The target was a bacterial class IV adenylate cyclase, an enzyme that makes cyclic AMP from ATP.

Target sequence: MLEIEQKFEVASFQELEKKLASRNVQLAKEEYEVDHYLNAPDRDFAKTGEAFRIRRIGDSNFLTYKGPKLDSKVKMREEIEVPIPTGEIGFQDHLKVFLALGYKFVARVSKRRRTYSLNIEGFDIAFSLDEVETLGLHAEVEIVAEEQDSARAIAVVQKLSEELGLKQVQPKSYLRLVLEKMNG

The site lay mostly on the target's strands and combined an acidic surface with a small nonpolar patch. The binder was a 68-residue minibinder.

Starting binder sequence: VETFEERKRRVYNRIRILFRRYYRRGGSAEAYHNFMQQASREFRGARNDAELDRLYADAKRFVRRHLR

Computed backbone of the complex, before any changes:
């Protein structure tokens, strides 16, 4: 299964949400995500294209690892996500373990994410509207497809993006953008 | 030939994929977190293929009911 993702900068959510409503697509959830990104003691994730974070959403905590991109033309990468104990204690305990193992804190990325769910041509699509602290407003189109369907899935992403008026592609991750702001 | 423990792991991983799809399609993070934790506990106690089949069927039904 391939994850196909495209991110866009947007000026506002209002027109996009009106377009989704006219298609009878309703808001599925709104969540505030706080991600603490860590770097490994034995390699530099910025150079390898990997990512590792502790994600907090309310009291729910997760560890997420993302492997290097397997193809530069398609955002395809291994993703491993596991729940860890809830609450601030669960977060701090796991952060302390990784720091003791030599991991380094890199940056915090916080966002409010509004998620819509669509099904187009048999593909499950997650459409997210993100208000990202320090970075502004973004939209993400995510689709999961089998490899043999990937060309059709990409065409669906492109068509949906055009219909919603999404034009300003953002090729960089939120982590990369935060780091660039910190250095600038 | 796949052992029972190997079948448990395979079925458990299929359930985790279902819960992640639930979350990606707009399920709450709290529900996703709780379901993954509960699935881990339930599979630890599963003793036969009928229990594995029931757990998988319940997970499929839940996802279908909550993401239409």
């Amino acid at each position: 299964m391939l994850e196909i993702e495209q991110k866009f900068e947007v000026a506002s959510f209002q027109e996009l949400e009106k377009k989704l409503a006219s298609r009878n697509v309703q808001l599925a959830k709104e969540e505030y995500e706080v991600d603490h990104y860590l770097n490994a003691p034995d390699r530099d994730f910025a150079k390898t294209g990997e990512a590792f974070r502790i994600r907090r959403i309310g009291d729910s905590n997760f560890l997420t690892y993302k492997g290097p991109k397997l193809d530069s033309k398609v955002k395809m990468r291994e993703e491993i996500e596991v729940p860890i104990p809830t609450g601030e204690i669960g977060f701090q305990d796991h952060l302390k373990v990784f720091l003791a193992l030599g991991y380094k804190f890199v940056a915090r990325v916080s966002k409010r994410r509004r998620t819509y769910s669509l099904n187009i041509e048999g593909f499950d699509i997650a459409f997210s509207l993100d208000e990202v602290e320090t970075l502004g407003l973004h939209a993400e189109v995510e689709i999961v497809a089998e490899e043999q369907d990937s060309a059709r899935a990409i065409a669906v992403v492109q068509k949906l993006s055009e219909e919603l008026g999404l034009k300003q592609v953002q090729p960089k991750s939120y982590l990369r953008l935060v780091l660039e702001k910190m250095n600038g | 030939v796949e052992t029972f423990e190997e079948r448990k792991r395979r079925v458990y991983n299929r359930i985790r994929i279902l819960f992640r799809r639930y979350y990606r399609r707009g399920g709450s993070a709290e529900a996703y977190h709780n379901f993954m934790q509960q699935a881990s506990r339930e599979f630890r106690g599963a003793r036969n293929d009928a229990e594995l089949d029931r757990l998988y069927a319940d997970a499929k039904r839940f996802v279908r009911r909550h993401l239409r």

In the starting design, arginines on binder helix 1 formed salt bridges with target E79, E81, E142 and D124. Binder helix 2 lay against target I57, F62 and P83, and the backbone around the turn between the helices hydrogen bonded to target K29 and E31.

All structures and outcomes here were computed, so each verdict rests on a prediction and not on an experiment. Each variant was made from, and compared with, the reference, meaning the best design up to that point.

## Variant 1: position 36

The mutation was M to F at position 36, in binder helix 2, where methionine rested against target P83. It was predicted to weaken binding and was not kept. F36 still touched P83 but found no additional partner. The rigid ring may have fitted less well than a smaller aliphatic chain, although the contacts alone did not explain the loss.

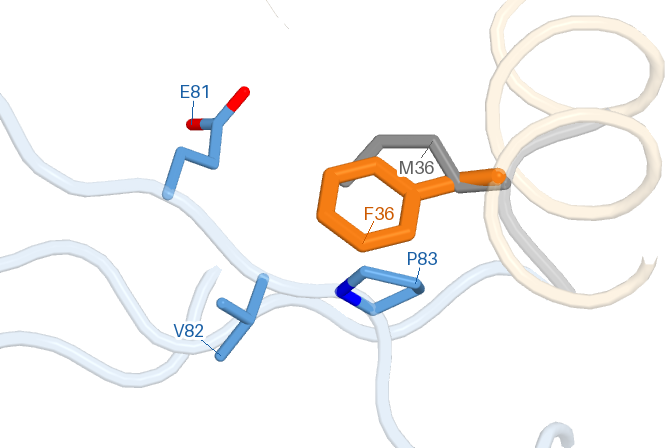
M to F at position 36 near target E81, V82 and P83, with the old side chain gray, the new one orange and target residues blue. Here and below, any dashes link polar atoms that lie close in one sampled model; some don't hold up in repeat predictions, and the text doesn't count them.

## Variant 2: position 23

In binder helix 1, Y23 lay against target K29 and hydrogen bonded to it through the backbone. With Y to L at position 23, predicted affinity was far lower, and the mutation was dropped. The binder could no longer be placed reliably on the target. Leucine offers neither a flat ring nor a polar group, which probably made it a poor neighbour for this charged part of the site.

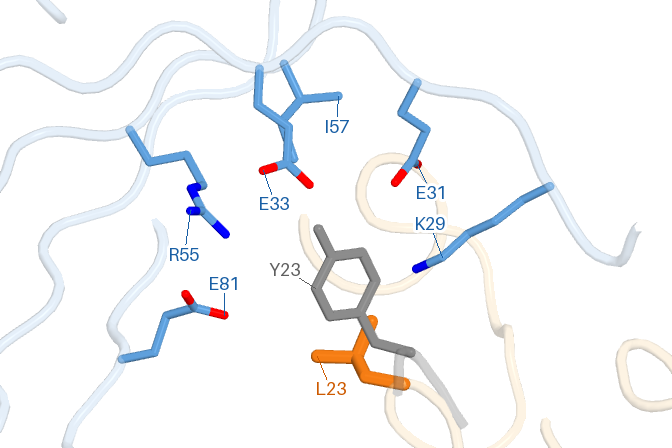
Y to L at position 23, with target K29, E31, E33 and R55.

## Variant 3: position 32

Y to D at position 32 replaced a helix 2 tyrosine that contacted target F62 and hydrogen bonded to target E81. This was predicted to be strongly deleterious, so the reference stood. No dependable binding arrangement emerged. Aspartate likely cost the aromatic contact with F62 while also bringing a negative charge toward E81.

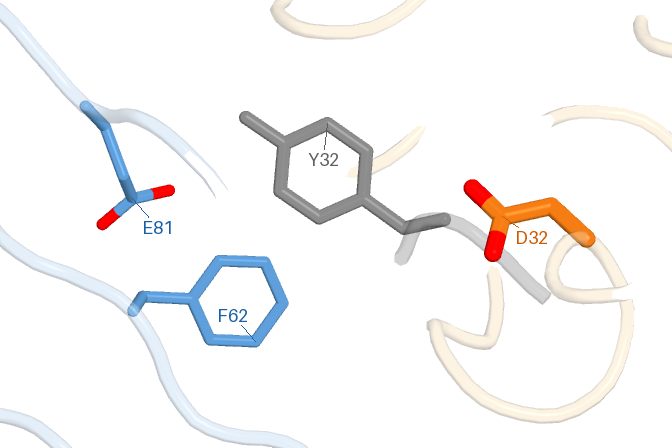
Y to D at position 32, laid onto the reference pose, with target F62 and E81.

## Variant 4: position 33

Binder H33, in helix 2, nestled against target S60, F62 and P83 and hydrogen bonded to the backbone of target N61 and I84. H to L at position 33 was predicted to weaken binding greatly and was discarded. The modelled complex became uncertain. Leucine can fill a nonpolar space, but its side chain cannot form hydrogen bonds, which may have been the decisive loss.

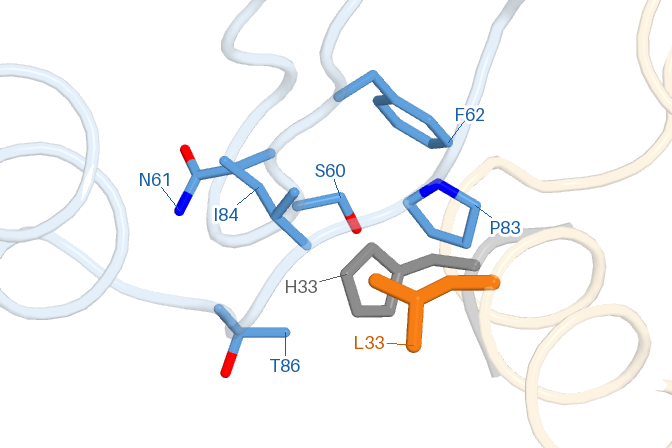
H to L at position 33, with target S60, N61, F62, P83 and I84.

## Variant 5: position 23

Y to K at position 23 put a flexible, positive side chain in place of the ring beside target K29. Predicted affinity was lower, and tyrosine was retained.

K23 formed a salt bridge with target E81 in place of the K29 contacts, and binder A29 gained contact with target F62. However, binder R16 and R20 lost their bonds to E81, and binder R24 lost its salt bridge to target E142. The lysine appeared to compete for an acid that was already engaged, unsettling helix 1.

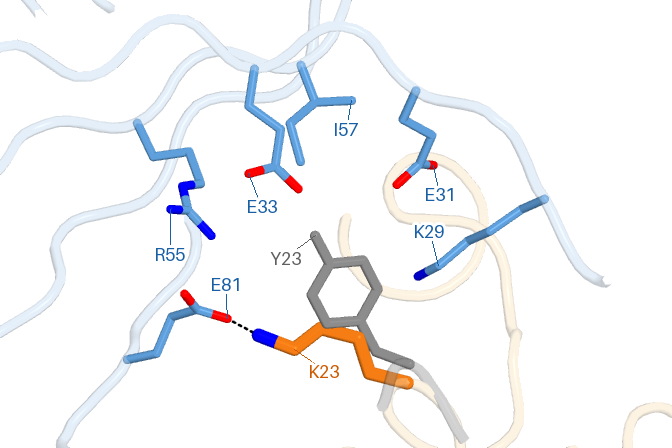
Y to K at position 23, with target K29, E31 and E81.

## Variant 6: position 33

The mutation H to E at position 33 removed the ring that sat by target F62 and P83 and bonded to the adjacent target backbone. It was predicted to be highly deleterious and was not carried forward. The binder's position was left unresolved. Glutamate is polar, but it normally only accepts hydrogen bonds, and its charge would probably be costly against this partly nonpolar surface.

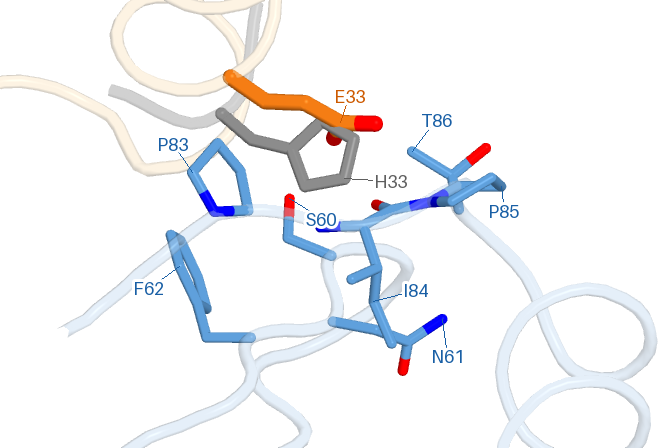
H to E at position 33, with target S60, N61, F62, P83 and I84.

## Variant 7: positions 24 and 29

This variant combined R to Y at position 24 with A to R at position 29. Binder R24 had formed salt bridges with target E79 and E142. Binder A29, early in helix 2, had touched target I57 and made a backbone hydrogen bond to target E31.

Predicted affinity was much lower, and neither mutation was kept. No credible complex was obtained. Lost charge pairing or crowding at I57 could each have been responsible, and the variant did not separate them.

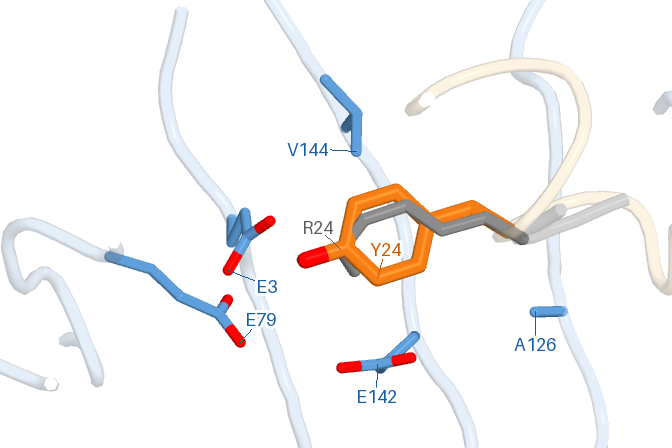
R to Y at position 24, laid onto the reference pose, with target E79, E142 and V144.

## Variant 8: positions 20 and 29

R to Y at position 20 was paired with A to R at position 29. In helix 1, binder R20 had formed salt bridges with target E79 and E81, while binder A29 sat against target I57.

The pair was predicted to weaken binding severely and was set aside. Again the binder had no well-defined placement. The shared R29 was a plausible cause, but both variants also removed an arginine from the acidic surface, so the blame could not be assigned.

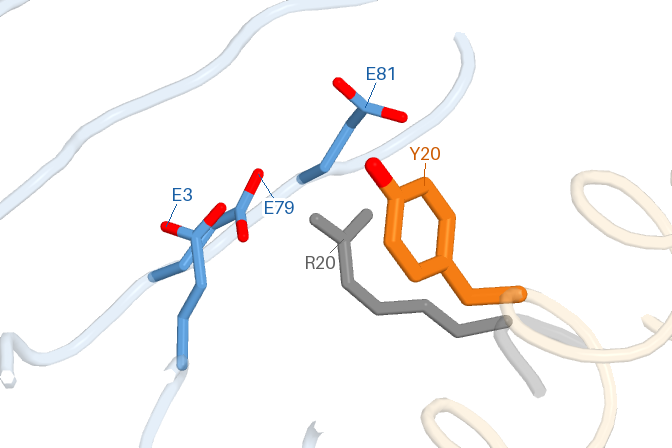
R to Y at position 20, with target E3, E79 and E81.

## Variant 9: position 33

H to Q at position 33 substituted a neutral amide for the histidine bonded to the backbone of target N61 and I84. Predicted affinity was far lower, leaving the reference unchanged. The prediction did not settle on a trustworthy complex. Glutamine can both donate and accept hydrogen bonds, so polarity alone seemed insufficient. The site probably favored histidine's combination of a flat ring and fixed bonding geometry.

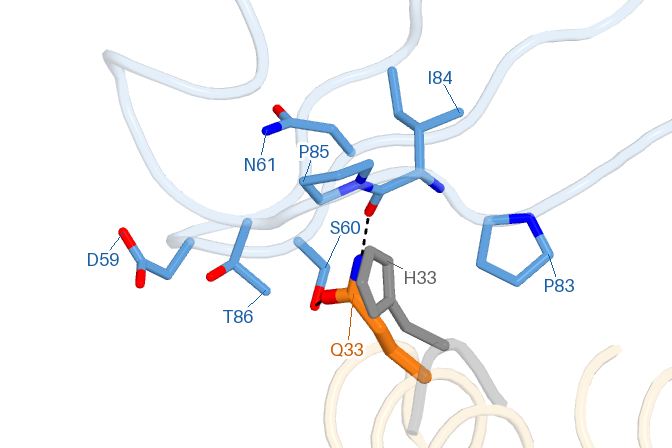
H to Q at position 33, with target S60, N61, P83 and I84.

## Variant 10: position 32

Y to N at position 32 exchanged the tyrosine spanning target F62 and E81 for a short, uncharged side chain. The mutation was predicted to be deleterious and was dropped.

N32 only grazed F62 and made no hydrogen bond to E81. Binder R20 also lost its salt bridge to E81, although binder M36 gained contact with target V82. The loss was milder than with aspartate, suggesting that removing the ring was costly and that a negative charge added to the cost.

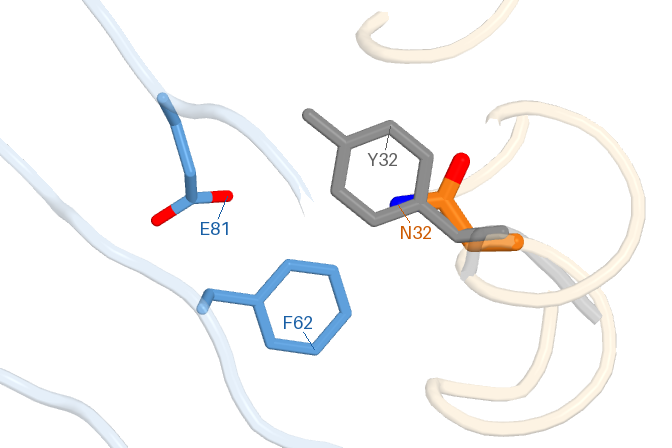
Y to N at position 32, with target F62 and E81.

## Variant 11: position 23

Y to H at position 23 placed a smaller ring where tyrosine had lain along target K29. It was predicted to strengthen binding, and this variant became the reference.

H23 kept the backbone hydrogen bond to K29 and added hydrogen bonds to target K29 and E31. Binder R21 now touched target V144, and binder Y32 rested against target E81. These gains apparently outweighed the loss of the bonds from binder R16 and R20 to E81, and the approach of binder R24 to the like-charged target R113. A compact polar ring seemed to serve K29 and E31 in a way that nonpolar leucine and long, charged lysine could not.

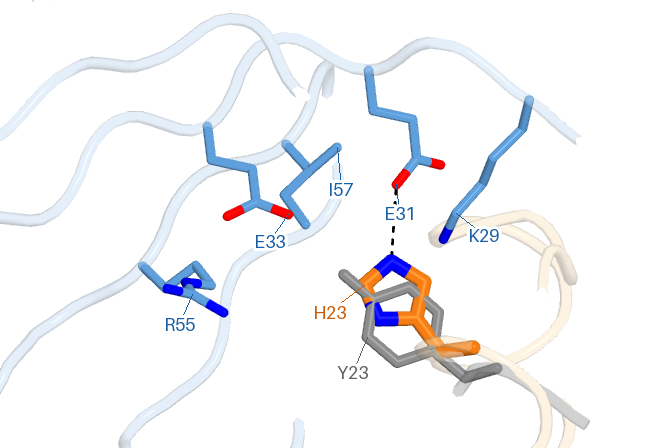
Y to H at position 23, with target K29, E31, E33 and R55.

## Variant 12: position 13

N to D at position 13 altered a helix 1 residue with no consistent target contact. It was predicted to be neutral and was not adopted. D13 made no lasting contact either, so the added charge was probably too far from the target to matter.

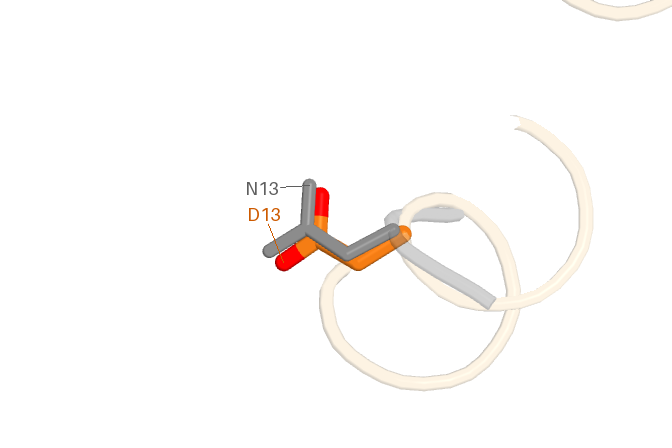
N to D at position 13, with no target residue close enough to be drawn.

## Variant 13: position 33

H to L at position 33 was tried on the reference carrying H23, where binder H33 still met target S60, F62 and P83 and the backbone of N61 and I84. The mutation was predicted to weaken binding sharply, and histidine stayed. As before, the binder could not be positioned with any certainty. The added hydrogen bonds at position 23 evidently did not make up for this loss.

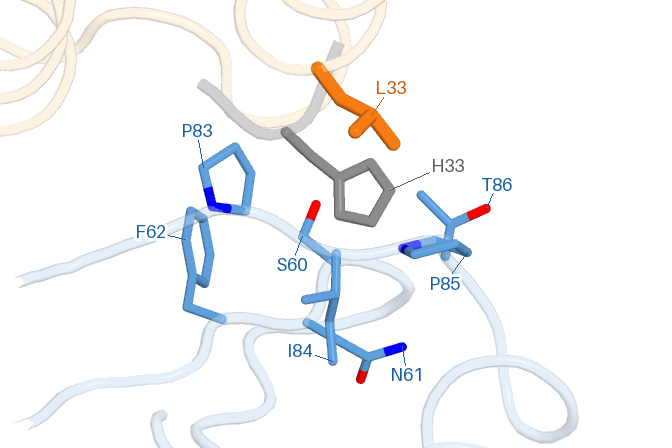
H to L at position 33, with target N61, F62, P83 and I84.

## Variant 14: position 20

In the current reference, binder R20 lay along target E79 and formed salt bridges with target E3 and E79. With R to K at position 20, predicted affinity was essentially unchanged, and arginine was retained.

K20 kept the E79 contacts and paired with target E81 instead of E3, while binder Y32 stopped resting against E81. With several acids within reach, positive charge seemed to matter more than the exact partner.

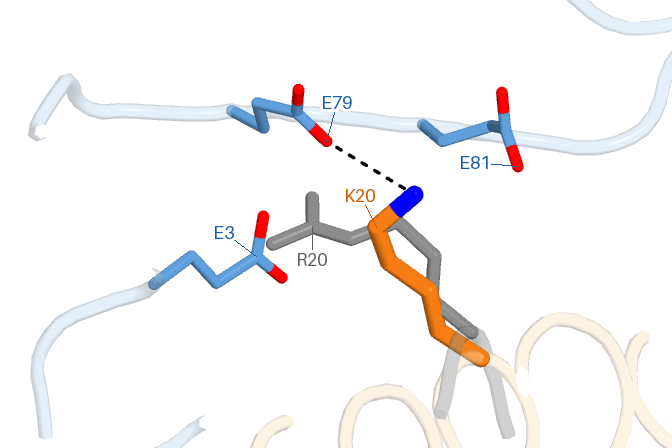
R to K at position 20, with target E3, E79 and E81.

## Variant 15: positions 21 and 36

R to H at position 21, in helix 1, came with M to L at position 36, in helix 2. Binder R21 had touched target V144, and binder M36 had touched target P83. Together the mutations were predicted to be beneficial, and both entered the new reference.

H21 lay against target E142 as well as V144, and L36 reached target F62 as well as P83. Binder R14 and L18 gained contact with target M1, and binder I17 with target E3. The more compact side chains may have let the helices seat closer, consistent with the poorer result for bulky F36. Neither mutation was tested alone, so the credit belonged to the pair.

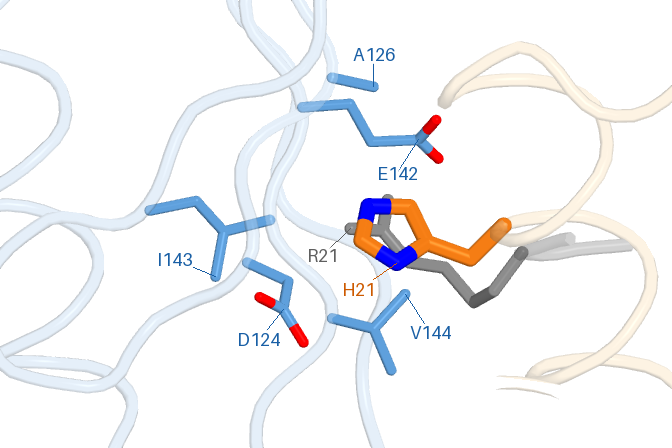
R to H at position 21, with target E142, I143 and V144.

## Variant 16: positions 17 and 29

The mutations were I to V at position 17 and A to I at position 29. Binder I17, in helix 1, had contacted target M1, E3 and V144. Binder A29 had touched target I57 and bonded through its backbone to target E31. Predicted affinity was far lower, and both mutations were rejected.

V17 no longer reached E3, and I29 met target F62 in place of its former partners. Binder R25 gained contact with target I125, but binder H33 lost S60, F62 and its hydrogen bond to N61 on the target. The larger residue at position 29 may have displaced helix 2, though a contribution from V17 could not be excluded.

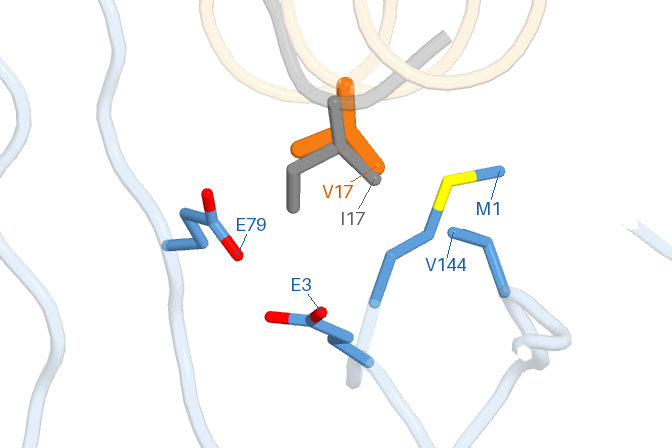
I to V at position 17, with target M1, E3 and V144.

## Variant 17: position 24

In the reference, binder R24 formed salt bridges with target E5, E140 and E142, hydrogen bonded to target S128 and lay near target R113. R to W at position 24 was predicted to weaken binding and was not kept.

W24 spread over target A126, E142, I143 and V144 and hydrogen bonded to E142, but the salt bridges were gone. Binder R14 also lost target M1 and E146, and binder I17 lost target E3. The added nonpolar contact apparently could not replace charge pairing in this acidic cluster.

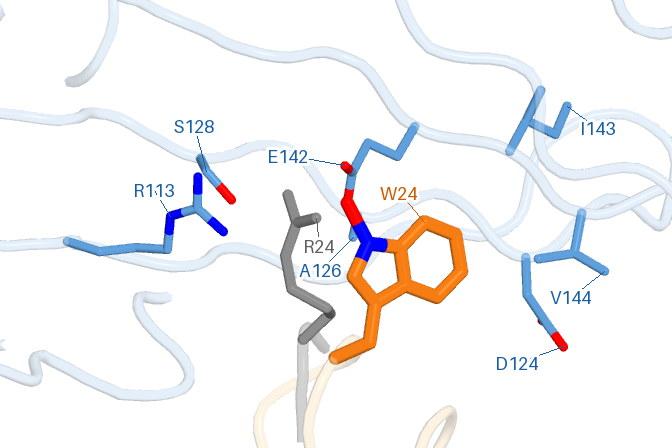
R to W at position 24, with target R113, A126, S128, E142 and V144.

## The final design

The best design was variant 15, carrying Y to H at position 23, R to H at position 21 and M to L at position 36. Its predicted affinity was far higher than that of the starting design, and its interface was modelled with confidence.

Final binder sequence: VETFEERKRRVYNRIRILFRHYHRRGGSAEAYHNFLQQASREFRGARNDAELDRLYADAKRFVRRHLR

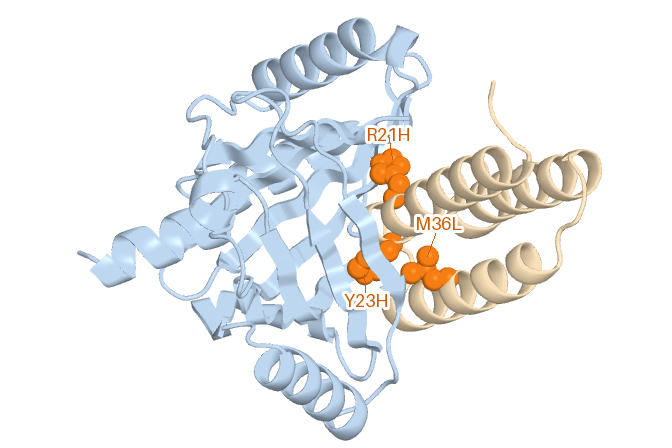
The whole final complex, with the target pale blue, the binder pale orange and the side chains that differ from the start as orange spheres.

## What the target wants from a binder

On helix 1, the predictions favored positive charge facing the target's acids: arginine at position 24 for E5, E140 and E142, and arginine or lysine at position 20 for E79. Histidine was preferred at position 23, bonding to target K29 and E31. Binder I17 and H21 covered target V144, and binder R14 and R25 paired with target E146 and D124, though none of these was tested alone.

On helix 2, the predictions favored histidine at position 33 over every replacement tried, probably because it joined ring contact with hydrogen bonds to the target backbone. They also favored tyrosine at position 32, spanning target F62 and E81, and an aliphatic residue at position 36 against target P83. Alanine appeared the safest choice at position 29, although larger residues were only tried alongside other mutations.

The predictions argued against replacing H33, putting short polar or acidic residues at position 32, using leucine or lysine at position 23, adding an aromatic ring at position 36, and trading the salt bridges of R24 for aromatic bulk.